# Mutating a minibinder against SoxS

The target is the regulatory protein SoxS from Saccharicrinis fermentans, or possibly one domain of it. The binder's site spans several helices and their adjoining loops, where hydrophobic side chains lie among charged ones.

Target sequence: MDVLKASILSILKNREQLKRKFQKEIEITPNLVTNNSTDSKFMDKILSIIEEHLSDSQFTVEILAEKYGVSRIYLNRKIKALTGETSNQFIRNIRLKHAAELLKRGEMNVSEVTWMVGYNDLKTFRTRFKEKFGVSPSEFANNNK

Starting sequence of the 68-residue binder: PSPEARRAQRILLRAGRRAHRRGRYPSFADPESRAEFRAFYRPMIYRFRELAGPAGVEALFDELVASE

A model of the two together, with the target as the first chain:
Amino acid sequence: MDVLKASILSILKNREQLKRKFQKEIEITPNLVTNNSTDSKFMDKILSIIEEHLSDSQFTVEILAEKYGVSRIYLNRKIKALTGETSNQFIRNIRLKHAAELLKRGEMNVSEVTWMVGYNDLKTFRTRFKEKFGVSPSEFANNNK
Amino acid sequence: PSPEARRAQRILLRAGRRAHRRGRYPSFADPESRAEFRAFYRPMIYRFRELAGPAGVEALFDELVASE
Repeated sequence: MDVLKASILSILKNREQLKRKFQKEIEITPNLVTNNSTDSKFMDKILSIIEEHLSDSQFTVEILAEKYGVSRIYLNRKIKALTGETSNQFIRNIRLKHAAELLKRGEMNVSEVTWMVGYNDLKTFRTRFKEKFGVSPSEFANNNK
Repeated sequence: PSPEARRAQRILLRAGRRAHRRGRYPSFADPESRAEFRAFYRPMIYRFRELAGPAGVEALFDELVASE
């Protein structure tokens, strides 16, 4: 196995930890998530597409549906059935959870994290983050250091 | 390079340099350190690759090594 393949395996392990954290939050919400392999494959693919575009402020539910290969209506219905959230809420929550992980790591300031999770506006990011976590991004970073 | 590409590069360089100073990555010359950095910052690396191409990603790591 060459060095690149070994590096990819290490990357996939770290990525799986982040995916499990997001999936735990989803499963805590009252939802209709099933254990069948089709639903698991759907969710894995959706999360992969979202992760690849997370830093792109132009990423939308329409683009997610296009990348997966379904209509927006089908996508929203399926995500709502599996998570209890609309597709817009689902993407927003993943961005904010990823922001929290970046802040905990302490290698980026609040402004850098804002951009890295696809927000163009620091004020909007602060508002959404506080709505979800109950504290500002700065307070969150300080409390987890 | 576009303003967005320069911003992405600056942010990734600062994050890498801070992580290296803290001892999280022994050296960005090390393939394992590069892989772990790519894994944690994967969405940003994907976005930066879109903005600056694969060569831009290579130059990012070359600059991280040079600043060690």

The site includes target L102, M108, W115 and M116, the charged target residues R105, E107 and E112, and an acidic stretch from target E51 to D56. The binder meets it with helix 1, helix 2 and the loop between them. Below, residues belong to the binder unless labelled as the target's. All structures and binding outcomes here are computed predictions, not laboratory measurements.

## 1. Positions 4, 15 and 41

Applied to the starting design, E to Y at position 4, A to S at position 15 and Y to K at position 41 are together predicted to disfavor binding strongly. Originally, E4 and A15 in helix 1 rest against target W115 and M108, respectively. Y41 in helix 2 touches target L102 and M108 and hydrogen-bonds to target E107. The variant cannot be placed reliably, and no single mutation can be blamed.

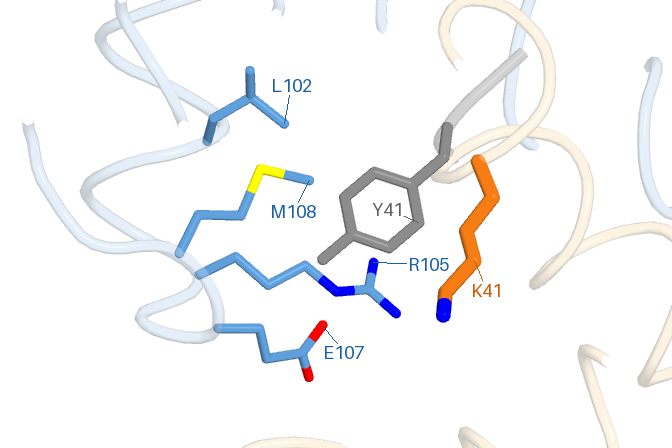
Y to K at position 41, overlaid on the earlier pose, with the old side chain gray, the new one orange and target L102, R105, E107 and M108 blue. Only one of the repeated predictions is pictured each time, with dashes for its possible hydrogen bonds; only those that persist from model to model count as bonds in the text.

## 2. Position 8

Our model suggests that A to Q at position 8 enhances recognition of the target. This helix 1 residue trades packing against target W115 for a glancing contact with target S55, while R22 loses a hydrogen bond to the backbone of target R105. These contacts do not explain the gain. Q8 is carried forward.

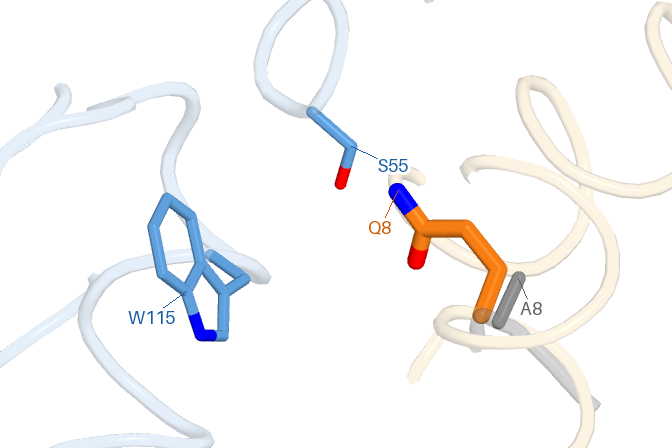
A to Q at position 8, with target S55 and W115.

## 3. Positions 15, 19 and 40

With A to L at positions 15 and 19 and F to I at position 40, the binder is expected to bind much less tightly. Both leucines still reach the target, but I40 in helix 2 only grazes target R105, where F40 lay against it. In helix 1, I11 and R18 lose some packing, and R14 loses its salt bridge to target E112. The leucines may wedge this helix away, though their effect cannot be separated from that of I40.

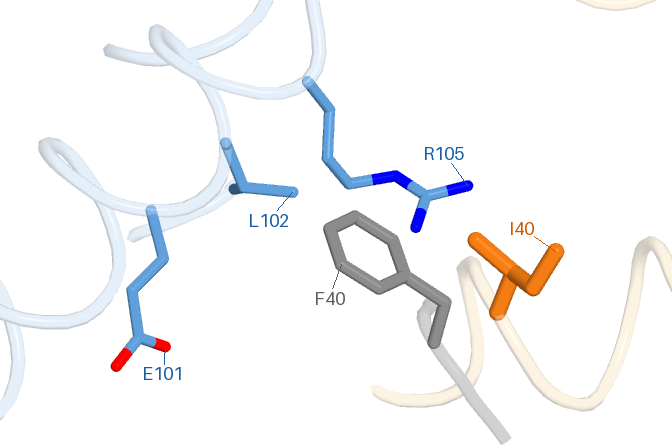
F to I at position 40, with target E101, L102 and R105.

## 4. Position 7

Applied to the best design so far, R to A at position 7 is predicted to disfavor binding. R7 reaches from helix 1 to target W115, whereas alanine makes no lasting contact. A methyl group is probably too short to cover the indole ring.

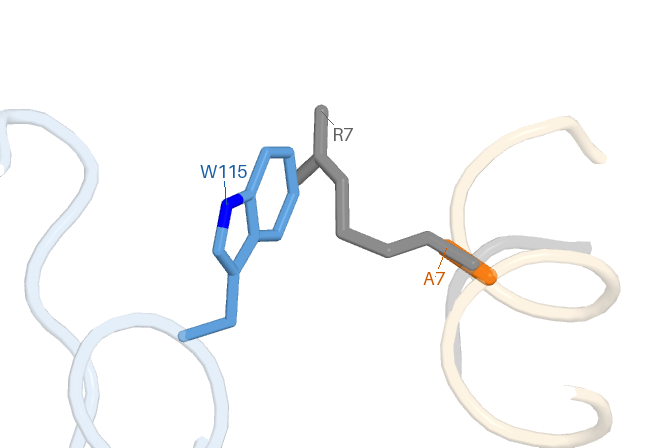
R to A at position 7, with target W115.

## 5. Position 41

Our model suggests that Y to N at position 41 greatly hinders recognition of the target. Asparagine only brushes target M108 and M116, giving up tyrosine's packing against target L102 and M108 and its hydrogen bond to target E107. Tyrosine appears to suit this spot because its ring covers hydrophobic surface while its hydroxyl reaches a polar partner.

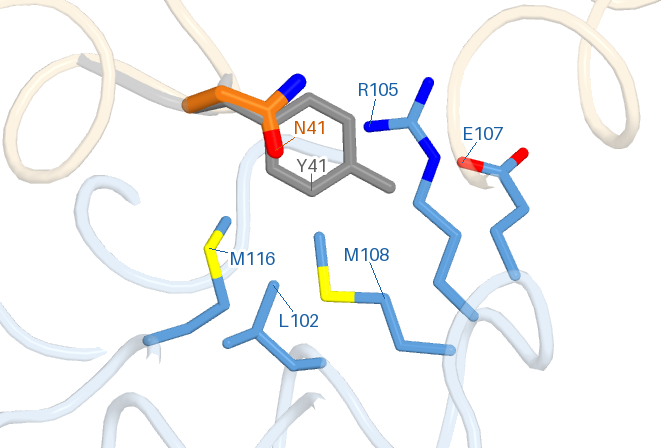
Y to N at position 41, with target L102, E107, M108 and M116.

## 6. Positions 8, 24 and 41

With Q to A at position 8, R to V at position 24 and Y to E at position 41, the binder is expected to bind far less tightly. The variant undoes Q8, removes the loop arginine that pairs with target E107, and replaces the tyrosine ring with a charge. Any of these could contribute, and no dependable pose emerges to show new contacts.

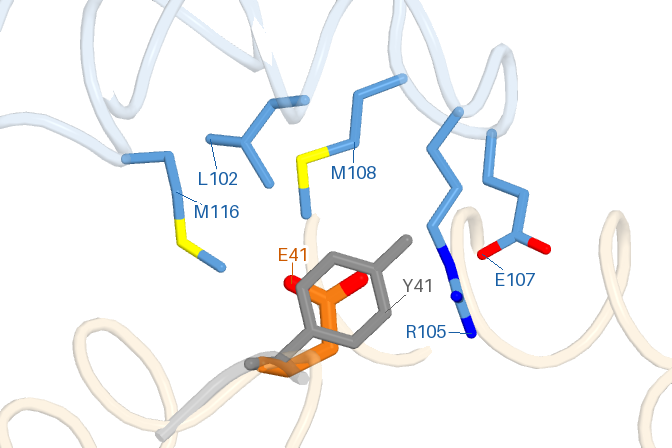
Y to E at position 41, overlaid on the earlier pose, with target L102, E107 and M108.

## 7. Position 15

Applied to the best design so far, A to F at position 15 is predicted to disfavor binding strongly. A15 sits against target E107 and M108, and with phenylalanine the binder's placement becomes uncertain. Helix 1 probably approaches too closely here to admit a ring, which may also bear on the leucine in variant 3.

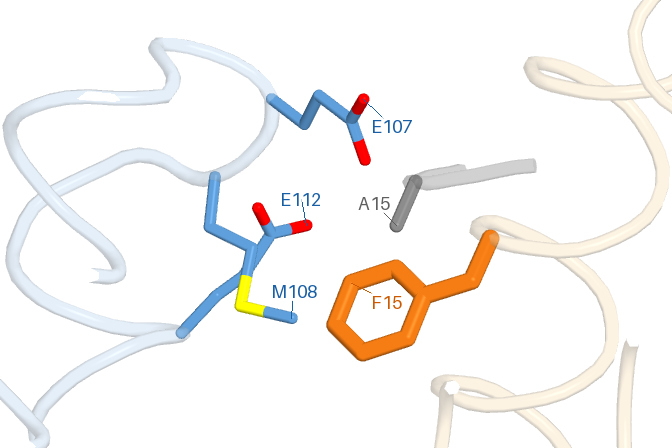
A to F at position 15, with target E107, M108 and E112.

## 8. Position 24

Our model suggests that R to Q at position 24 hinders recognition of the target. In the loop, R24 lies near the like charge of target R105 but forms a salt bridge with target E107. Glutamine keeps only the packing against target R105. The lost attraction seems to outweigh any relief from repulsion.

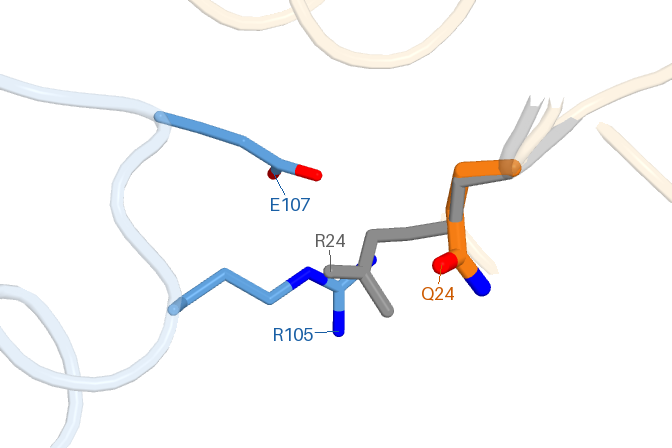
R to Q at position 24, with target R105 and E107.

## 9. Position 24

With R to F at position 24, the binder is expected to bind less tightly. The ring lies against target R105 but has no charge to offer target E107. R22 takes up a salt bridge to that glutamate and moves its hydrogen bond from the backbone of target G106 to that of target R105, apparently without making up the loss.

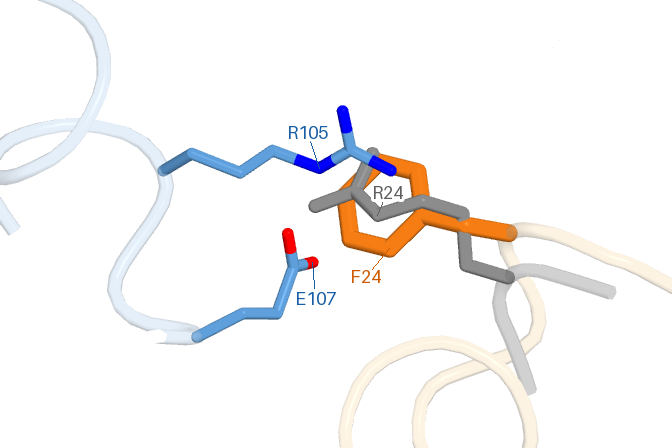
R to F at position 24, with target R105 and E107.

## 10. Position 7

Applied to the best design so far, R to F at position 7 is predicted to disfavor binding. Both side chains rest on target W115, so contact alone does not explain the result. A cation–π attraction between arginine and tryptophan is one possibility that fits both this variant and the alanine variant.

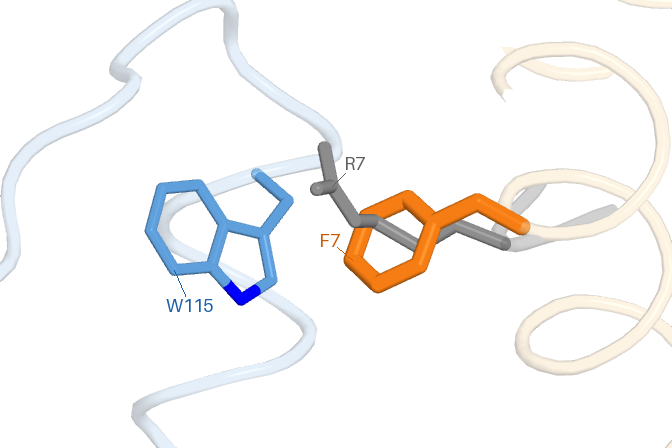
R to F at position 7, with target W115.

## 11. Position 44

Our model suggests that M to Q at position 44 enhances recognition of the target. This helix 2 residue keeps its packing against target M116 and adds hydrogen bonds to target H98 and the backbone of target M116. Glutamine has roughly methionine's reach, and its amide probably helps by satisfying polar groups beside the hydrophobic surface. Q44 joins Q8 in the best design so far.

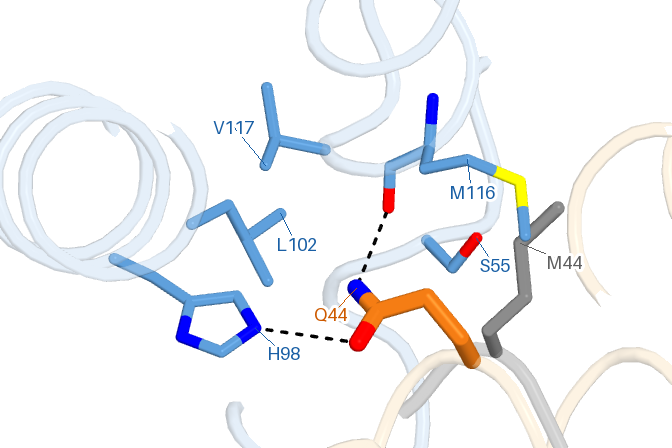
M to Q at position 44, with target H98, L102 and M116.

## 12. Position 24

With R to E at position 24, the binder is expected to bind less tightly. Glutamate only skims target R105 and E107, losing arginine's hydrogen bond to the backbone of the first and its salt bridge to the second. Although an acid might seem a good partner for target R105, no such pair forms in the model.

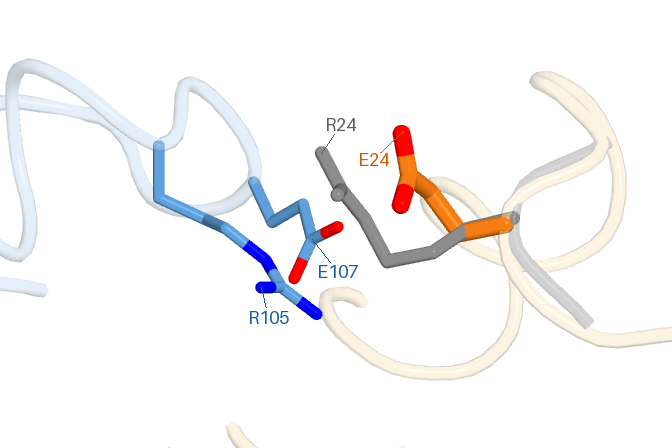
R to E at position 24, with the earlier binder overlaid on the new pose beside target R105 and E107.

## 13. Position 18

Applied to the best design so far, R to Y at position 18 is predicted to be roughly binding-neutral. In helix 1, tyrosine preserves the packing against target E107 but not the hydrogen bond to its backbone, and R22 loses its bond to the backbone of target G106. Packing may matter more here than these bonds. R18 stays.

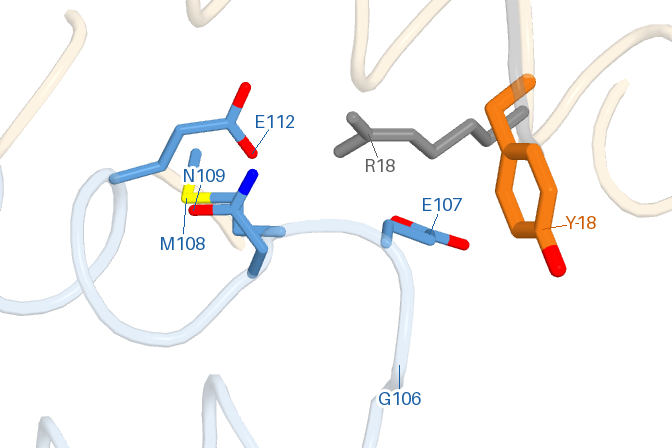
R to Y at position 18, with target G106, E107 and E112.

## 14. Positions 12, 46 and 54

Our model suggests that L to I at position 12, Y to L at position 46 and P to E at position 54 together enhance recognition of the target. Position 12 in helix 1 loses contact with target M116, position 46 in helix 2 stays against target E52, and position 54 in helix 3 has no persistent target contact before or after. Q8 gains a hydrogen bond to target S55, perhaps through a small adjustment of the helices. The gain cannot be assigned to one mutation, and all three are carried forward.

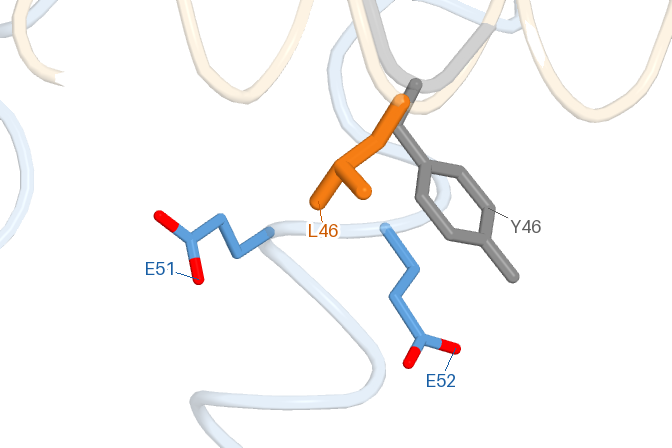
Y to L at position 46, with target E51 and E52.

## 15. Position 44

With Q to E at position 44, the binder is expected to bind much less tightly. Glutamate still hydrogen-bonds to target H98 but no longer to the backbone of target M116. The binder shifts, and R24 and Y25 lose their contacts with target R105. A carboxylate cannot donate a hydrogen bond as an amide does, and its charge is probably costly beside target L102 and M116.

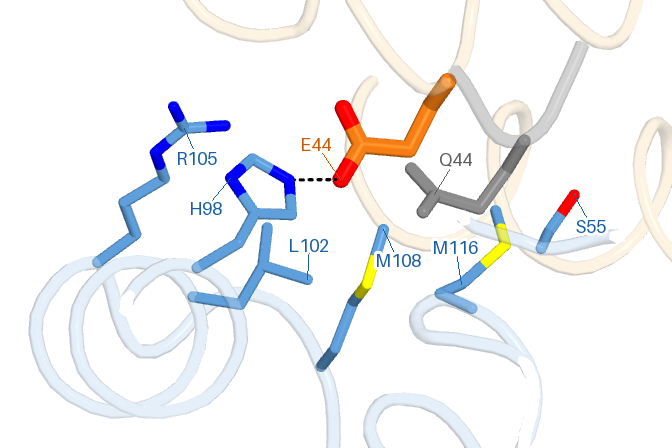
Q to E at position 44, with target H98, L102 and M116.

## 16. Position 39

Applied to the best design so far, A to T at position 39 is predicted to leave binding about the same. A39 in helix 2 only grazes target D2, and threonine finds no regular partner, so little seems to be at stake. A39 stays.

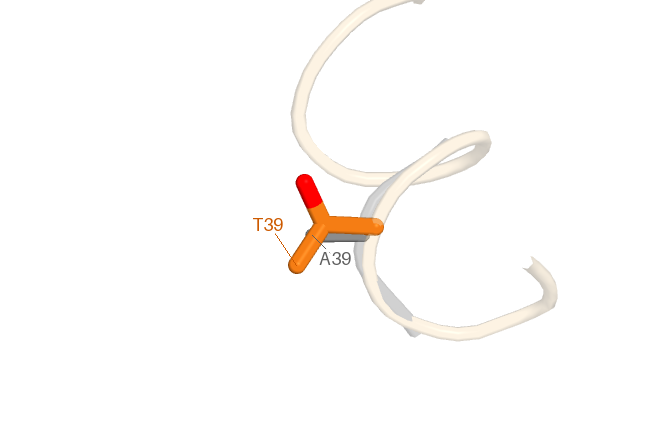
A to T at position 39, with no target residue near enough to draw.

## 17. Position 24

Our model suggests that R to Y at position 24 hinders recognition of the target. Like phenylalanine, tyrosine lies against target R105 and gives up the salt bridge to target E107, the likely shared cause. Elsewhere, I11 leaves target W115, F40 leaves target V3, and E36 loses its salt bridge to target R105.

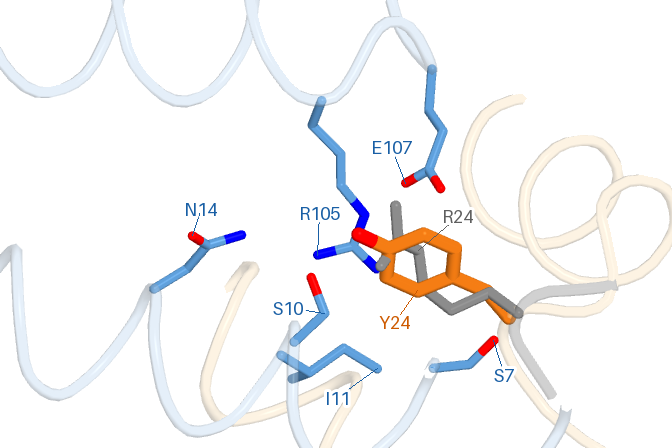
R to Y at position 24, with the earlier binder overlaid on the new pose and target S7, S10, I11, N14, R105 and E107 shown.

## 18. Positions 43, 44 and 50

With P to Y at position 43, Q to L at position 44 and E to N at position 50, the binder is expected to bind far less tightly. All three lie in helix 2. Tyrosine loses proline's packing against target L54 and H98, and leucine cannot make glutamine's hydrogen bonds. N50 gains a hydrogen bond to target S55, but Q8 loses its own as the binder moves. The individual effects remain unresolved.

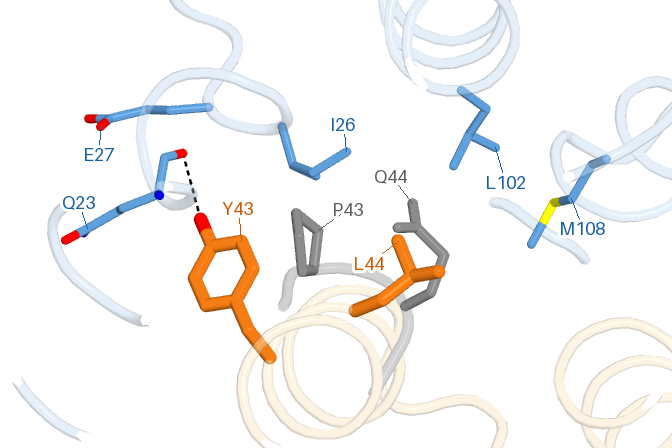
P to Y at position 43 and Q to L at position 44, with the earlier binder overlaid on the new pose and target Q23, I26, E27, L102 and M108 shown.

## 19. Positions 24, 39 and 44

Applied to the best design so far, R to Q at position 24, A to G at position 39 and Q to M at position 44 are predicted to disfavor binding strongly. Q24 lacks the salt bridge to target E107, and G39 may loosen helix 2. M44 touches target M108 and M116 and bonds through its backbone to target S55, but the amide's hydrogen bonds are gone. Variants 8 and 11 suggest that positions 24 and 44 both contribute.

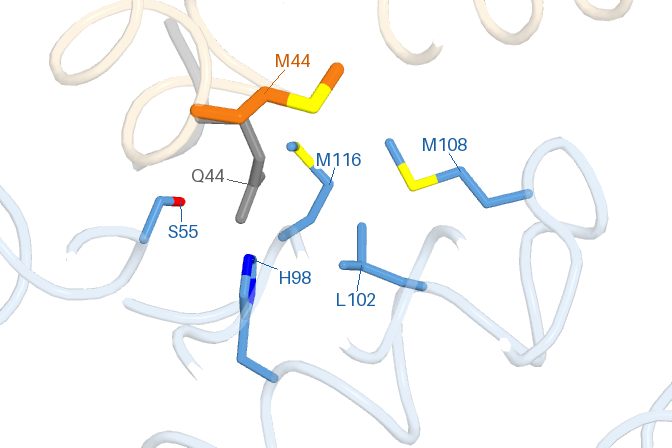
Q to M at position 44, with target S55, H98, M108 and M116.

## The resulting design

The best design overall is variant 14, which is predicted to bind far better than the start, with a confidently modelled interface. It carries Q8, I12, Q44, L46 and E54.

Final sequence: PSPEARRQQRIILRAGRRAHRRGRYPSFADPESRAEFRAFYRPQILRFRELAGEAGVEALFDELVASE

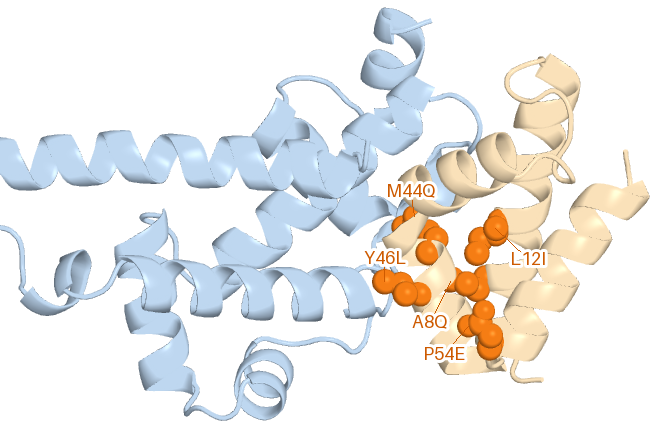
The final complex, with the target pale blue, the binder pale orange and side chains that differ from the start as orange spheres.

## What this target wants from a binder

On helix 2, the predictions favor side chains that combine packing with hydrogen bonding. Tyrosine at position 41 covers target L102 and M108 while reaching target E107. A neutral amide at position 44 links target H98 to the backbone of target M116, and fares better than methionine or glutamate.

On helix 1 and the loop, they favor a small alanine at position 15, arginine at position 7 against target W115, and arginine at position 24 paired with target E107. Glutamine is preferred to alanine at position 8, near target S55. I12, L46 and E54 are supported only as a group, while position 18 tolerates tyrosine and position 39 threonine.

The predictions argue against a bulky ring at position 15, loss of the tyrosine at position 41, a negative charge at position 44, and an aromatic ring in place of arginine at position 7 or 24, even when that ring still touches the target.